The target is a group II intron maturase-specific domain-containing protein from Pseudomonadota, possibly one domain of it.

Target sequence: MRLKLKNVNEWARLVRNKYSLSYIWELFCAKLEGHIRYFGVSFNIERVKVFVNKAVLTLFKWLNRRSQRKSFNWEQFSLFIGKNPLPKIKVHHPLF

Starting nanobody, numbered sequentially along the chain: EVQLVESGGGLVQAGGSLRLSCVASGINLKNNNMAWYRQPPGNERDWVATIINDEIKYADSVKGRFTVSRDNAKNTLYLQMNSLEPEDTATYYCWDFYENIWGQGTLVTVSS

Predicted structure:
């Protein structure tokens, strides 16, 4: 988990000035979905939630610091997320 | 079935206080990214506050007056609203980012 957050941090830092918000968000959600599918079993679900929380905060940190693109605050980010939801955190195998 | 049920709304005079509750069933709210939104009559839905990880973030219009808390034992998200103003009149909704679900809303009316 710690290594994956480091990768999210470096990615977000590099792409924040390269792509539109919509494209960055699409790529971010794809990364999260892959993580959720890989780790999303019932005994891991709370750890997956913590990872996703930290990843979202990490992305916000870099989006708020865009030098060549429109930066935005948490209010704008929250309204954007409300319209562009994160992937659901599904339990991959609820055995029973 | 996953459900969020808001309650605690009502009619209150300006300067008053209300405590809203959002009770979850079918999901565990622990560690969930949760938010309060509101929709004033005839207007679009506005963001009020978010709880994510150990952080709570507030819209500028409610800072210092509203407080979010979560009780994991009761699986409930709260919104304590103090120093209410007529412009706080709205239907208040809680939202779970991970299930992408909304509650039914609870109406808060603040009279002058």
């Amino acid at each position: 988990m710690r290594l994956k957050l480091k990768n999210v941090n470096e990615w977000a830092r590099l792409v924040r000035n390269k792509y539109s918000l919509s494209y960055i968000w699409e790529l971010f959600c794809a990364k999260l979905e892959g993580h959720i599918r890989y780790f999303g079993v019932s005994f891991n679900i709370e750890r997956v939630k913590v990872f996703v929380n930290k990843a979202v905060l990490t992305l916000f940190k870099w989006l708020n610091r865009r030098s060549q693109r429109k930066s935005f605050n948490w209010e704008q980010f929250s309204l954007f997320i409300g319209k562009n939801p994160l992937p659901k955190i599904k339990v991959h195998h609820p055995l029973f | 079935e996953v459900q969020l049920v808001e309650s605690g709304g009502g009619l209150v005079q300006a300067g008053g206080s209300l405590r809203l509750s959002c009770v979850a069933s079918g999901i565990n709210l622990k560690n969930n990214n949760m938010a309060w939104y509101r929709q004033p009559p005839g207007n679009e839905r506005d963001w009020v506050a978010t709880i994510i990880n150990d952080e709570i973030k507030y819209a500028d219009s409610v800072k210092g007056r509203f407080t979010v808390s979560r009780d994991n034992a009761k699986n409930t998200l709260y919104l304590q609203m103090n120093s209410l103003e007529p412009e706080d009149t709205a239907t208040y909704y809680c939202w779970d980012f991970y299930e992408n679900i909304w509650g039914q809303g609870t109406l808060v009316t603040v009279s002058s």

All structures and binding effects here are model predictions, and experiments might show otherwise.

The first mutant combines Asn28Phe in the binder's CDR1 with Lys57Leu in CDR2, and the predicted verdict is destabilizing for binding. Asn28 only grazes target Glu46 and Lys49, while Phe28 makes a backbone hydrogen bond to Lys49. Binder residue 57 rests on target Trp74 as either lysine or leucine. These contacts do not explain the decline, and the starting sequence remains the working design.

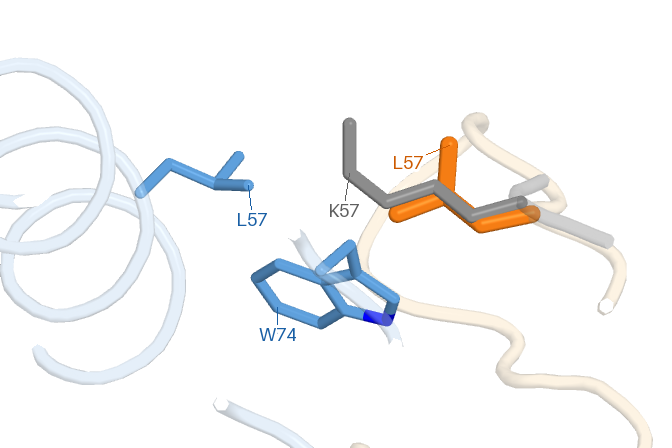
Lys57Leu beside target Leu57 and Trp74, with the old side chain gray, the new one orange and target residues blue. The close-ups each come from a single predicted structure, whose polar contacts are dashed; the text counts only contacts that most of the models share.

For Tyr98Asn with Asn100Thr, both in CDR3, the model predicts impaired binding. Tyr98 packs against target Val52 and Ile89 and hydrogen-bonds to target Asn53, whereas the shorter asparagine only brushes this region. Thr100 preserves the contact with target Pro85. Hydrogen bonds to target Ser78 appear elsewhere, but packing on target Val56, Trp74 and Ile81 thins, so lost nonpolar contact is a plausible cause.

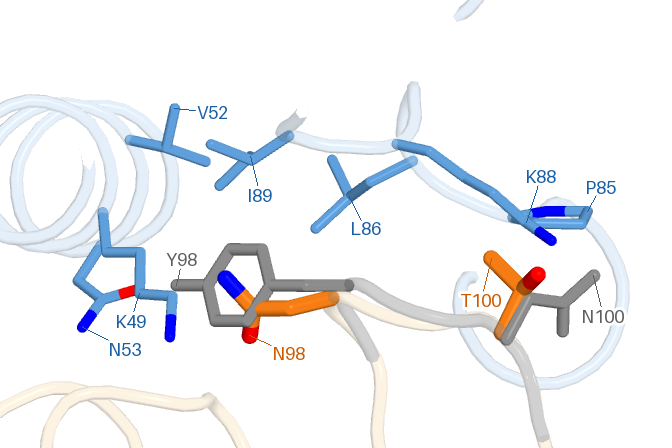
Tyr98Asn and Asn100Thr with target Lys49, Val52, Asn53, Pro85, Leu86, Lys88 and Ile89.

The Asn53Ala mutant, in CDR2, brings no predicted gain or loss. The binder's Asn53 lies against the target's own Asn53, which alanine scarcely reaches. That contact appears dispensable, and the working design stands.

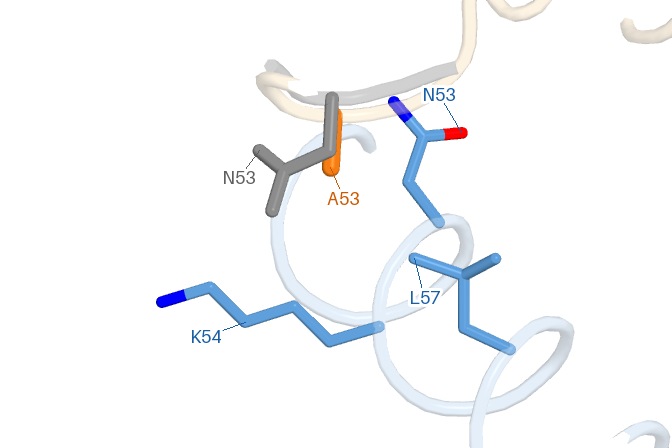
Asn53Ala facing target Asn53, Lys54 and Leu57.

Under Asn31Asp and Tyr98Asp, computed affinity falls steeply. In the working design, Asn31 of CDR1 hydrogen-bonds to target Glu46, packs on Lys49 and Val50, and bonds through the backbone to target Asn53. The mutant has no reliable docked structure. Asp31 might repel Glu46, and Asp98 would bring charge to a partly nonpolar patch, but their effects cannot be separated.

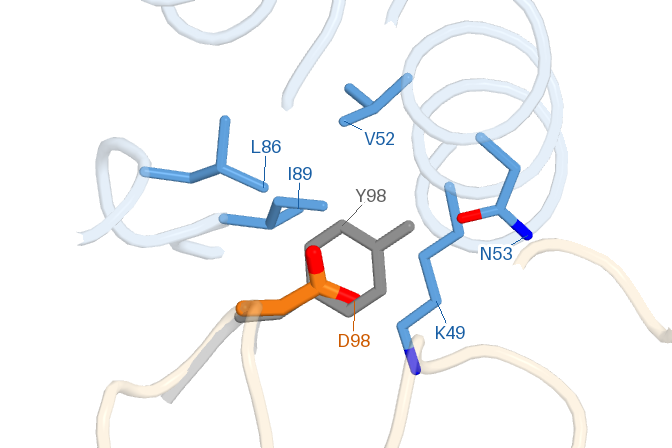
Tyr98Asp laid onto the earlier design's pose, with target Lys49, Val52, Asn53, Leu86 and Ile89.

Together, Asn33Asp, Asn53Ser and Tyr98Glu are predicted to weaken binding greatly. Again the model cannot place the binder with confidence. Asn33 in CDR1 has little contact to lose, and binder position 53 tolerates truncation, so suspicion falls on the new carboxylates and the missing tyrosine ring. Charged groups are costly to strip of water unless a partner compensates.

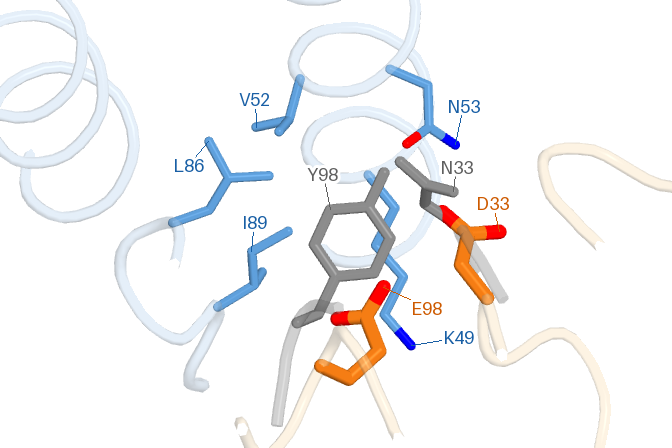
Tyr98Glu and Asn33Asp with target Lys49, Val52, Asn53, Leu86 and Ile89.

The verdict on Ile52Asn, Asn53Lys and Glu55Val, all in CDR2, is a strong predicted destabilization of binding. Ile52 ordinarily sits among target Asn53, Val56, Leu57 and Trp74, with Glu55 also against Leu57. No trustworthy pose emerges. A polar amide would probably suit this largely hydrophobic site poorly, although the other substitutions may contribute.

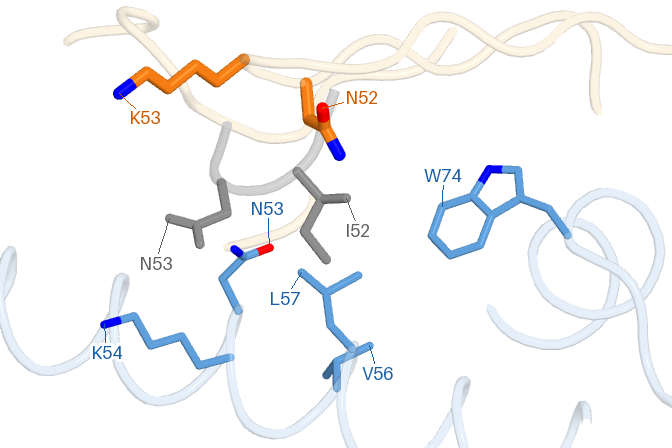
Ile52Asn and Asn53Lys with target Asn53, Lys54, Val56, Leu57 and Trp74.

For Asn31Arg with Lys57Arg, the model reports impaired binding. Arginine might seem a natural partner for target Glu46, yet Arg31 hardly meets it and gives up the asparagine's hydrogen bonds and packing. Arg57 still lies on target Trp74. Binder Trp47 gains a hydrogen bond to target Ser78, but Asn32 and Ile52 lose packing on target Lys49 and Val56, respectively. The loosened CDR1 is the likelier cause.

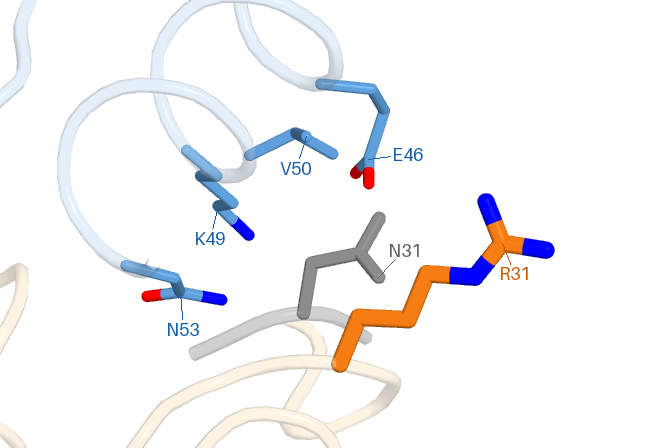
Asn31Arg near target Glu46, Lys49, Val50 and Asn53.

The Ile52Phe, Tyr98Ser mutant is one to drop, as it is predicted to bind worse. Phe52 reaches the same target residues as isoleucine, while Ser98 only skims target Pro87, Lys88 and Ile89. Small gains in CDR2 come with lost packing between binder Asn32 and target Lys49. The space vacated by the tyrosine may be the main cost.

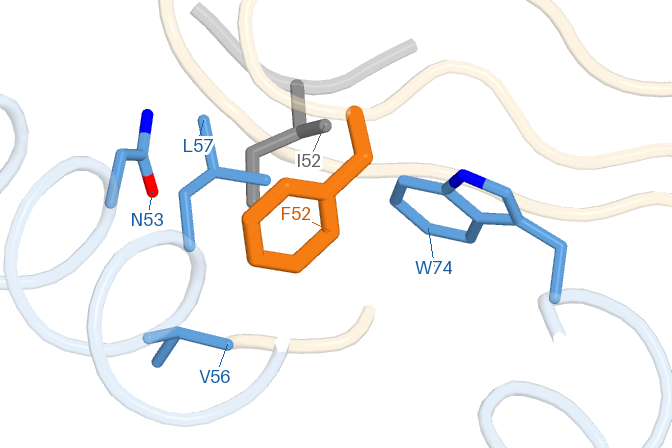
Ile52Phe against target Asn53, Val56, Leu57 and Trp74.

With Phe97Tyr and Tyr98Gly in CDR3, modelled affinity moves downward. Phe97 touches target Ile81 and Leu86, but Tyr97 keeps only Ile81, and binder Ile52 slips off target Val56. Glycine has no side chain to replace the packing of Tyr98, and it may also make the loop more flexible.

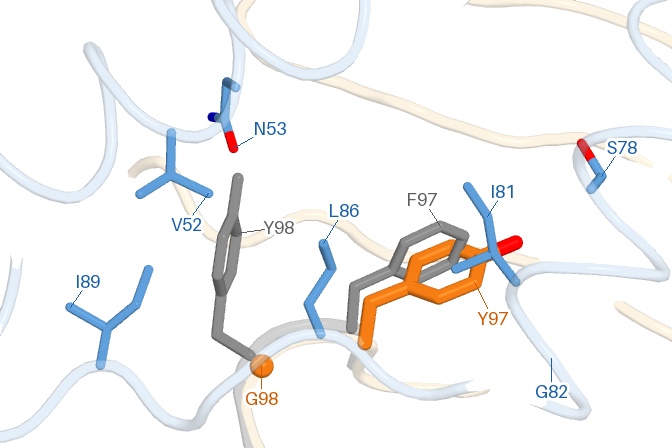
Tyr98Gly and Phe97Tyr with target Val52, Asn53, Ser78, Ile81, Gly82, Leu86 and Ile89.

Ile52Phe with Phe97Pro severely weakens predicted binding. No dependable complex is found. Since Phe52 docks in an earlier mutant, proline is the stronger suspect: it removes the ring that meets target Ile81 and Leu86 and constrains the CDR3 backbone.

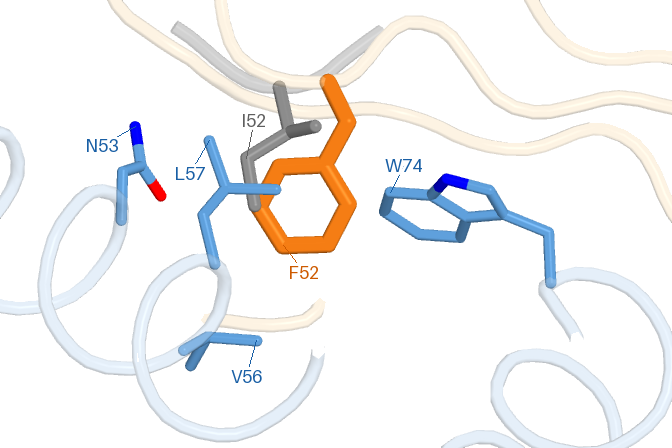
Ile52Phe with target Asn53, Val56, Leu57 and Trp74.

Phe97Asn alone is judged by the model to be stabilizing for binding. Asn97 keeps the contact with target Leu86 and relinquishes Ile81, while neighboring Tyr98 gains packing on target Lys49. The smaller residue may let the loop settle better, though the contacts explain the gain only in part. This mutant becomes the working design.

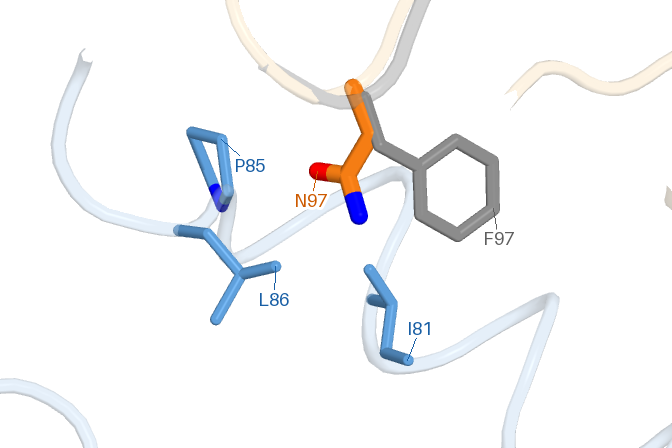
Phe97Asn beside target Ile81, Pro85 and Leu86.

For Ile52Tyr, Glu55Met and Tyr98Trp, the computed result is impaired binding. Tyr52 loses target Trp74, as does binder Thr50, which had both packed on it and hydrogen-bonded to it. Met55 now reaches Trp74. Trp98 lies on target Ile45, Val48, Lys49 and Ile89, abandoning Val52 and the tyrosine's hydrogen bonds to target Asn53 and the Lys49 backbone. The added bulk seems to displace useful contacts.

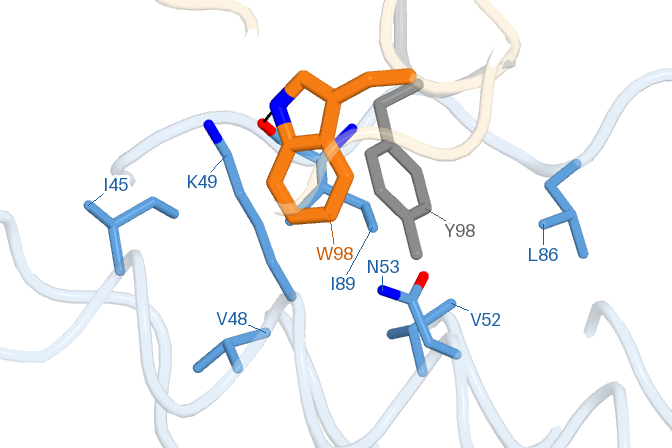
Tyr98Trp among target Ile45, Val48, Lys49, Val52, Asn53, Leu86 and Ile89.

The Asn33Phe, Tyr98Ile mutant is a keeper, predicted to bind better. Where Asn33 barely approaches target Asn53, Phe33 packs against target Trp74, Ile81 and Leu86. Ile98 forfeits the tyrosine's hydrogen bonds but stays on target Lys49 and Ile89, adding a backbone-to-backbone hydrogen bond with the latter. Binder Trp95 leaves target Gly82. Filling a hydrophobic patch while keeping position 98 nonpolar plausibly explains the gain, and both substitutions enter the working design.

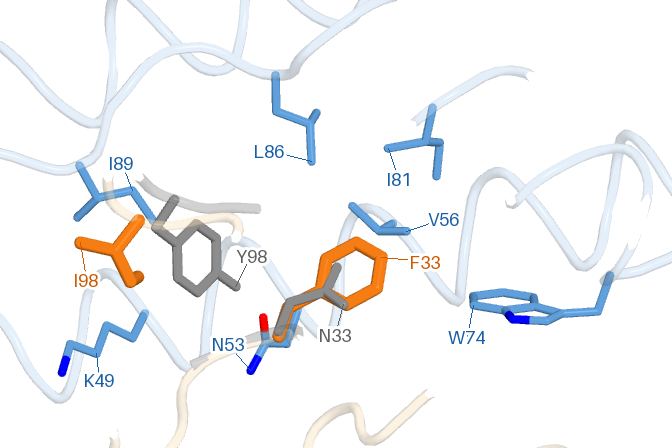
Tyr98Ile and Asn33Phe with target Lys49, Asn53, Val56, Trp74, Ile81, Leu86 and Ile89.

Under Asn53Leu, predicted affinity stays about level. The binder's asparagine, which by now hydrogen-bonds to target Asn53, gives way to a leucine packed on target Val50, Asn53 and Lys54. The trade appears even, and the working design keeps asparagine.

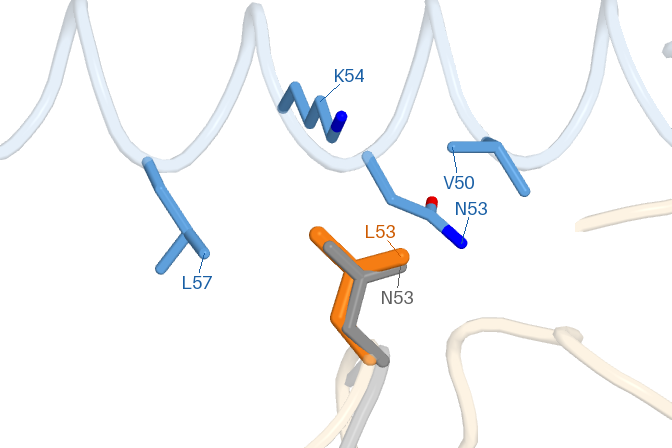
Asn53Leu against target Val50, Asn53, Lys54 and Leu57.

Combining Asn53Val with Glu99Leu and Asn100Trp in CDR3 is expected to weaken binding. Val53 exchanges the hydrogen bond for packing on target Lys54 and Leu57, and residue 99 remains peripheral. Trp100 extends from target Pro85 to Leu86 and Lys88 and hydrogen-bonds to the Leu86 backbone. However, Ile98 loses its backbone bond to target Ile89, and framework Trp47 leaves target Leu79. New contacts at the rim may come at the expense of the overall fit.

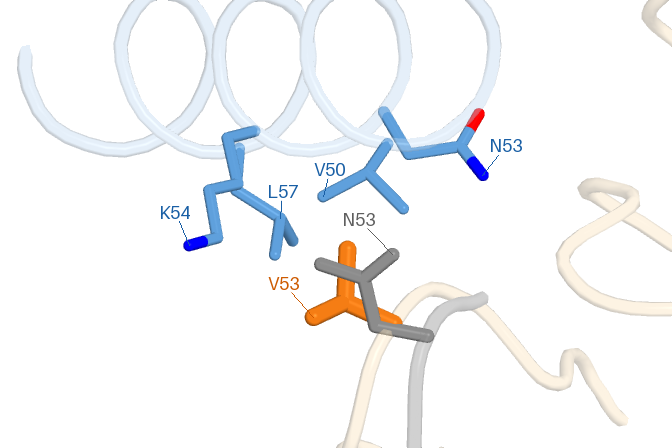
Asn53Val with target Val50, Asn53, Lys54 and Leu57.

The predicted verdict on Asn31Tyr, Asn53Leu and Asn97Phe is stabilizing for binding. Tyr31 replaces the hydrogen bond to target Glu46 with packing, retaining Lys49, Val50 and the backbone bond to target Asn53. Leu53 lies on target Asn53, Lys54 and Leu57. The restored Phe97 now reaches target Trp25, Leu32, Val52 and Val56 as well as Leu86. Phe33 shifts from target Leu86 to Val56, and Ile98 from target Ile89 to Val52, losing its backbone bond. With Phe33 nearby, the ring at 97 seems to find a fuller hydrophobic site than it had originally, which could explain why both its removal and its return accompany gains. No single substitution can be credited, and all three are carried forward.

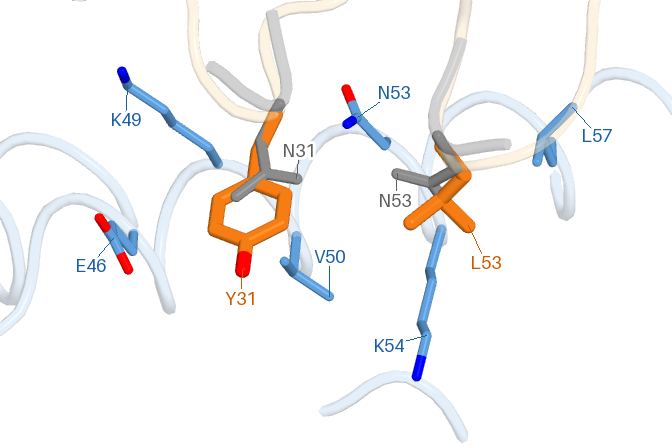
Asn31Tyr and Asn53Leu with target Glu46, Lys49, Val50, Asn53, Lys54 and Leu57.

This working design is the best overall, with a confidently modelled interface and predicted binding far better than at the start. Its net substitutions are Asn31Tyr, Asn33Phe, Asn53Leu and Tyr98Ile.

Final sequence: EVQLVESGGGLVQAGGSLRLSCVASGINLKYNFMAWYRQPPGNERDWVATIILDEIKYADSVKGRFTVSRDNAKNTLYLQMNSLEPEDTATYYCWDFIENIWGQGTLVTVSS

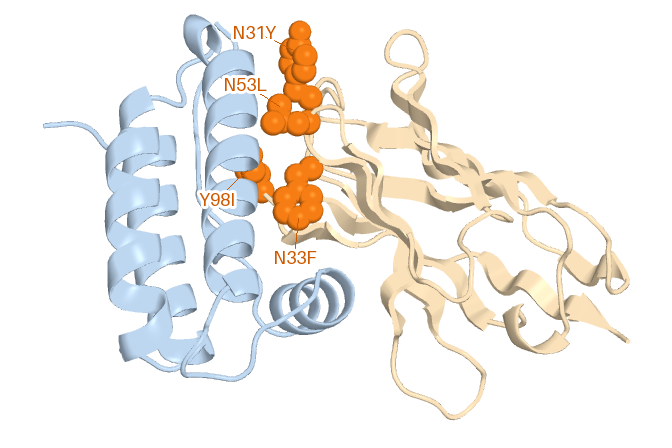
The whole final complex, with the target pale blue, the binder pale orange and side chains that differ from the start as orange spheres.

For this target, the predictions favor hydrophobic side chains fitted to a largely helical surface. Binder Phe33 covers target Val56, Trp74 and Ile81, while Ile52 lies among target Asn53, Val56, Leu57 and Trp74. Phe97 reaches toward target Trp25 and Leu32, though its value depends on its neighbors. Position 98 does best with a nonpolar side chain of moderate size near target Val52. Position 31 suits an uncharged residue that packs on target Lys49 and Val50, and position 53 accepts alanine, asparagine or leucine.

Around these, binder Trp47, Thr50 and Lys57 enclose target Trp74, and Trp95 meets target Ile81. Polar anchors complete the modelled interface: CDR1 hydrogen-bonds to target Lys49, Thr50 to Trp74 and framework Tyr37 to the target's Ser78 backbone, while framework Glu44 forms a salt bridge with target Lys83.

The predictions disfavor charge at binder positions 31 and 33, proline at 97, replacement of Ile52 by polar or aromatic residues, and tiny, small polar, acidic or oversized residues at 98. These cautions all come from mutants with several substitutions, so each remains an inference.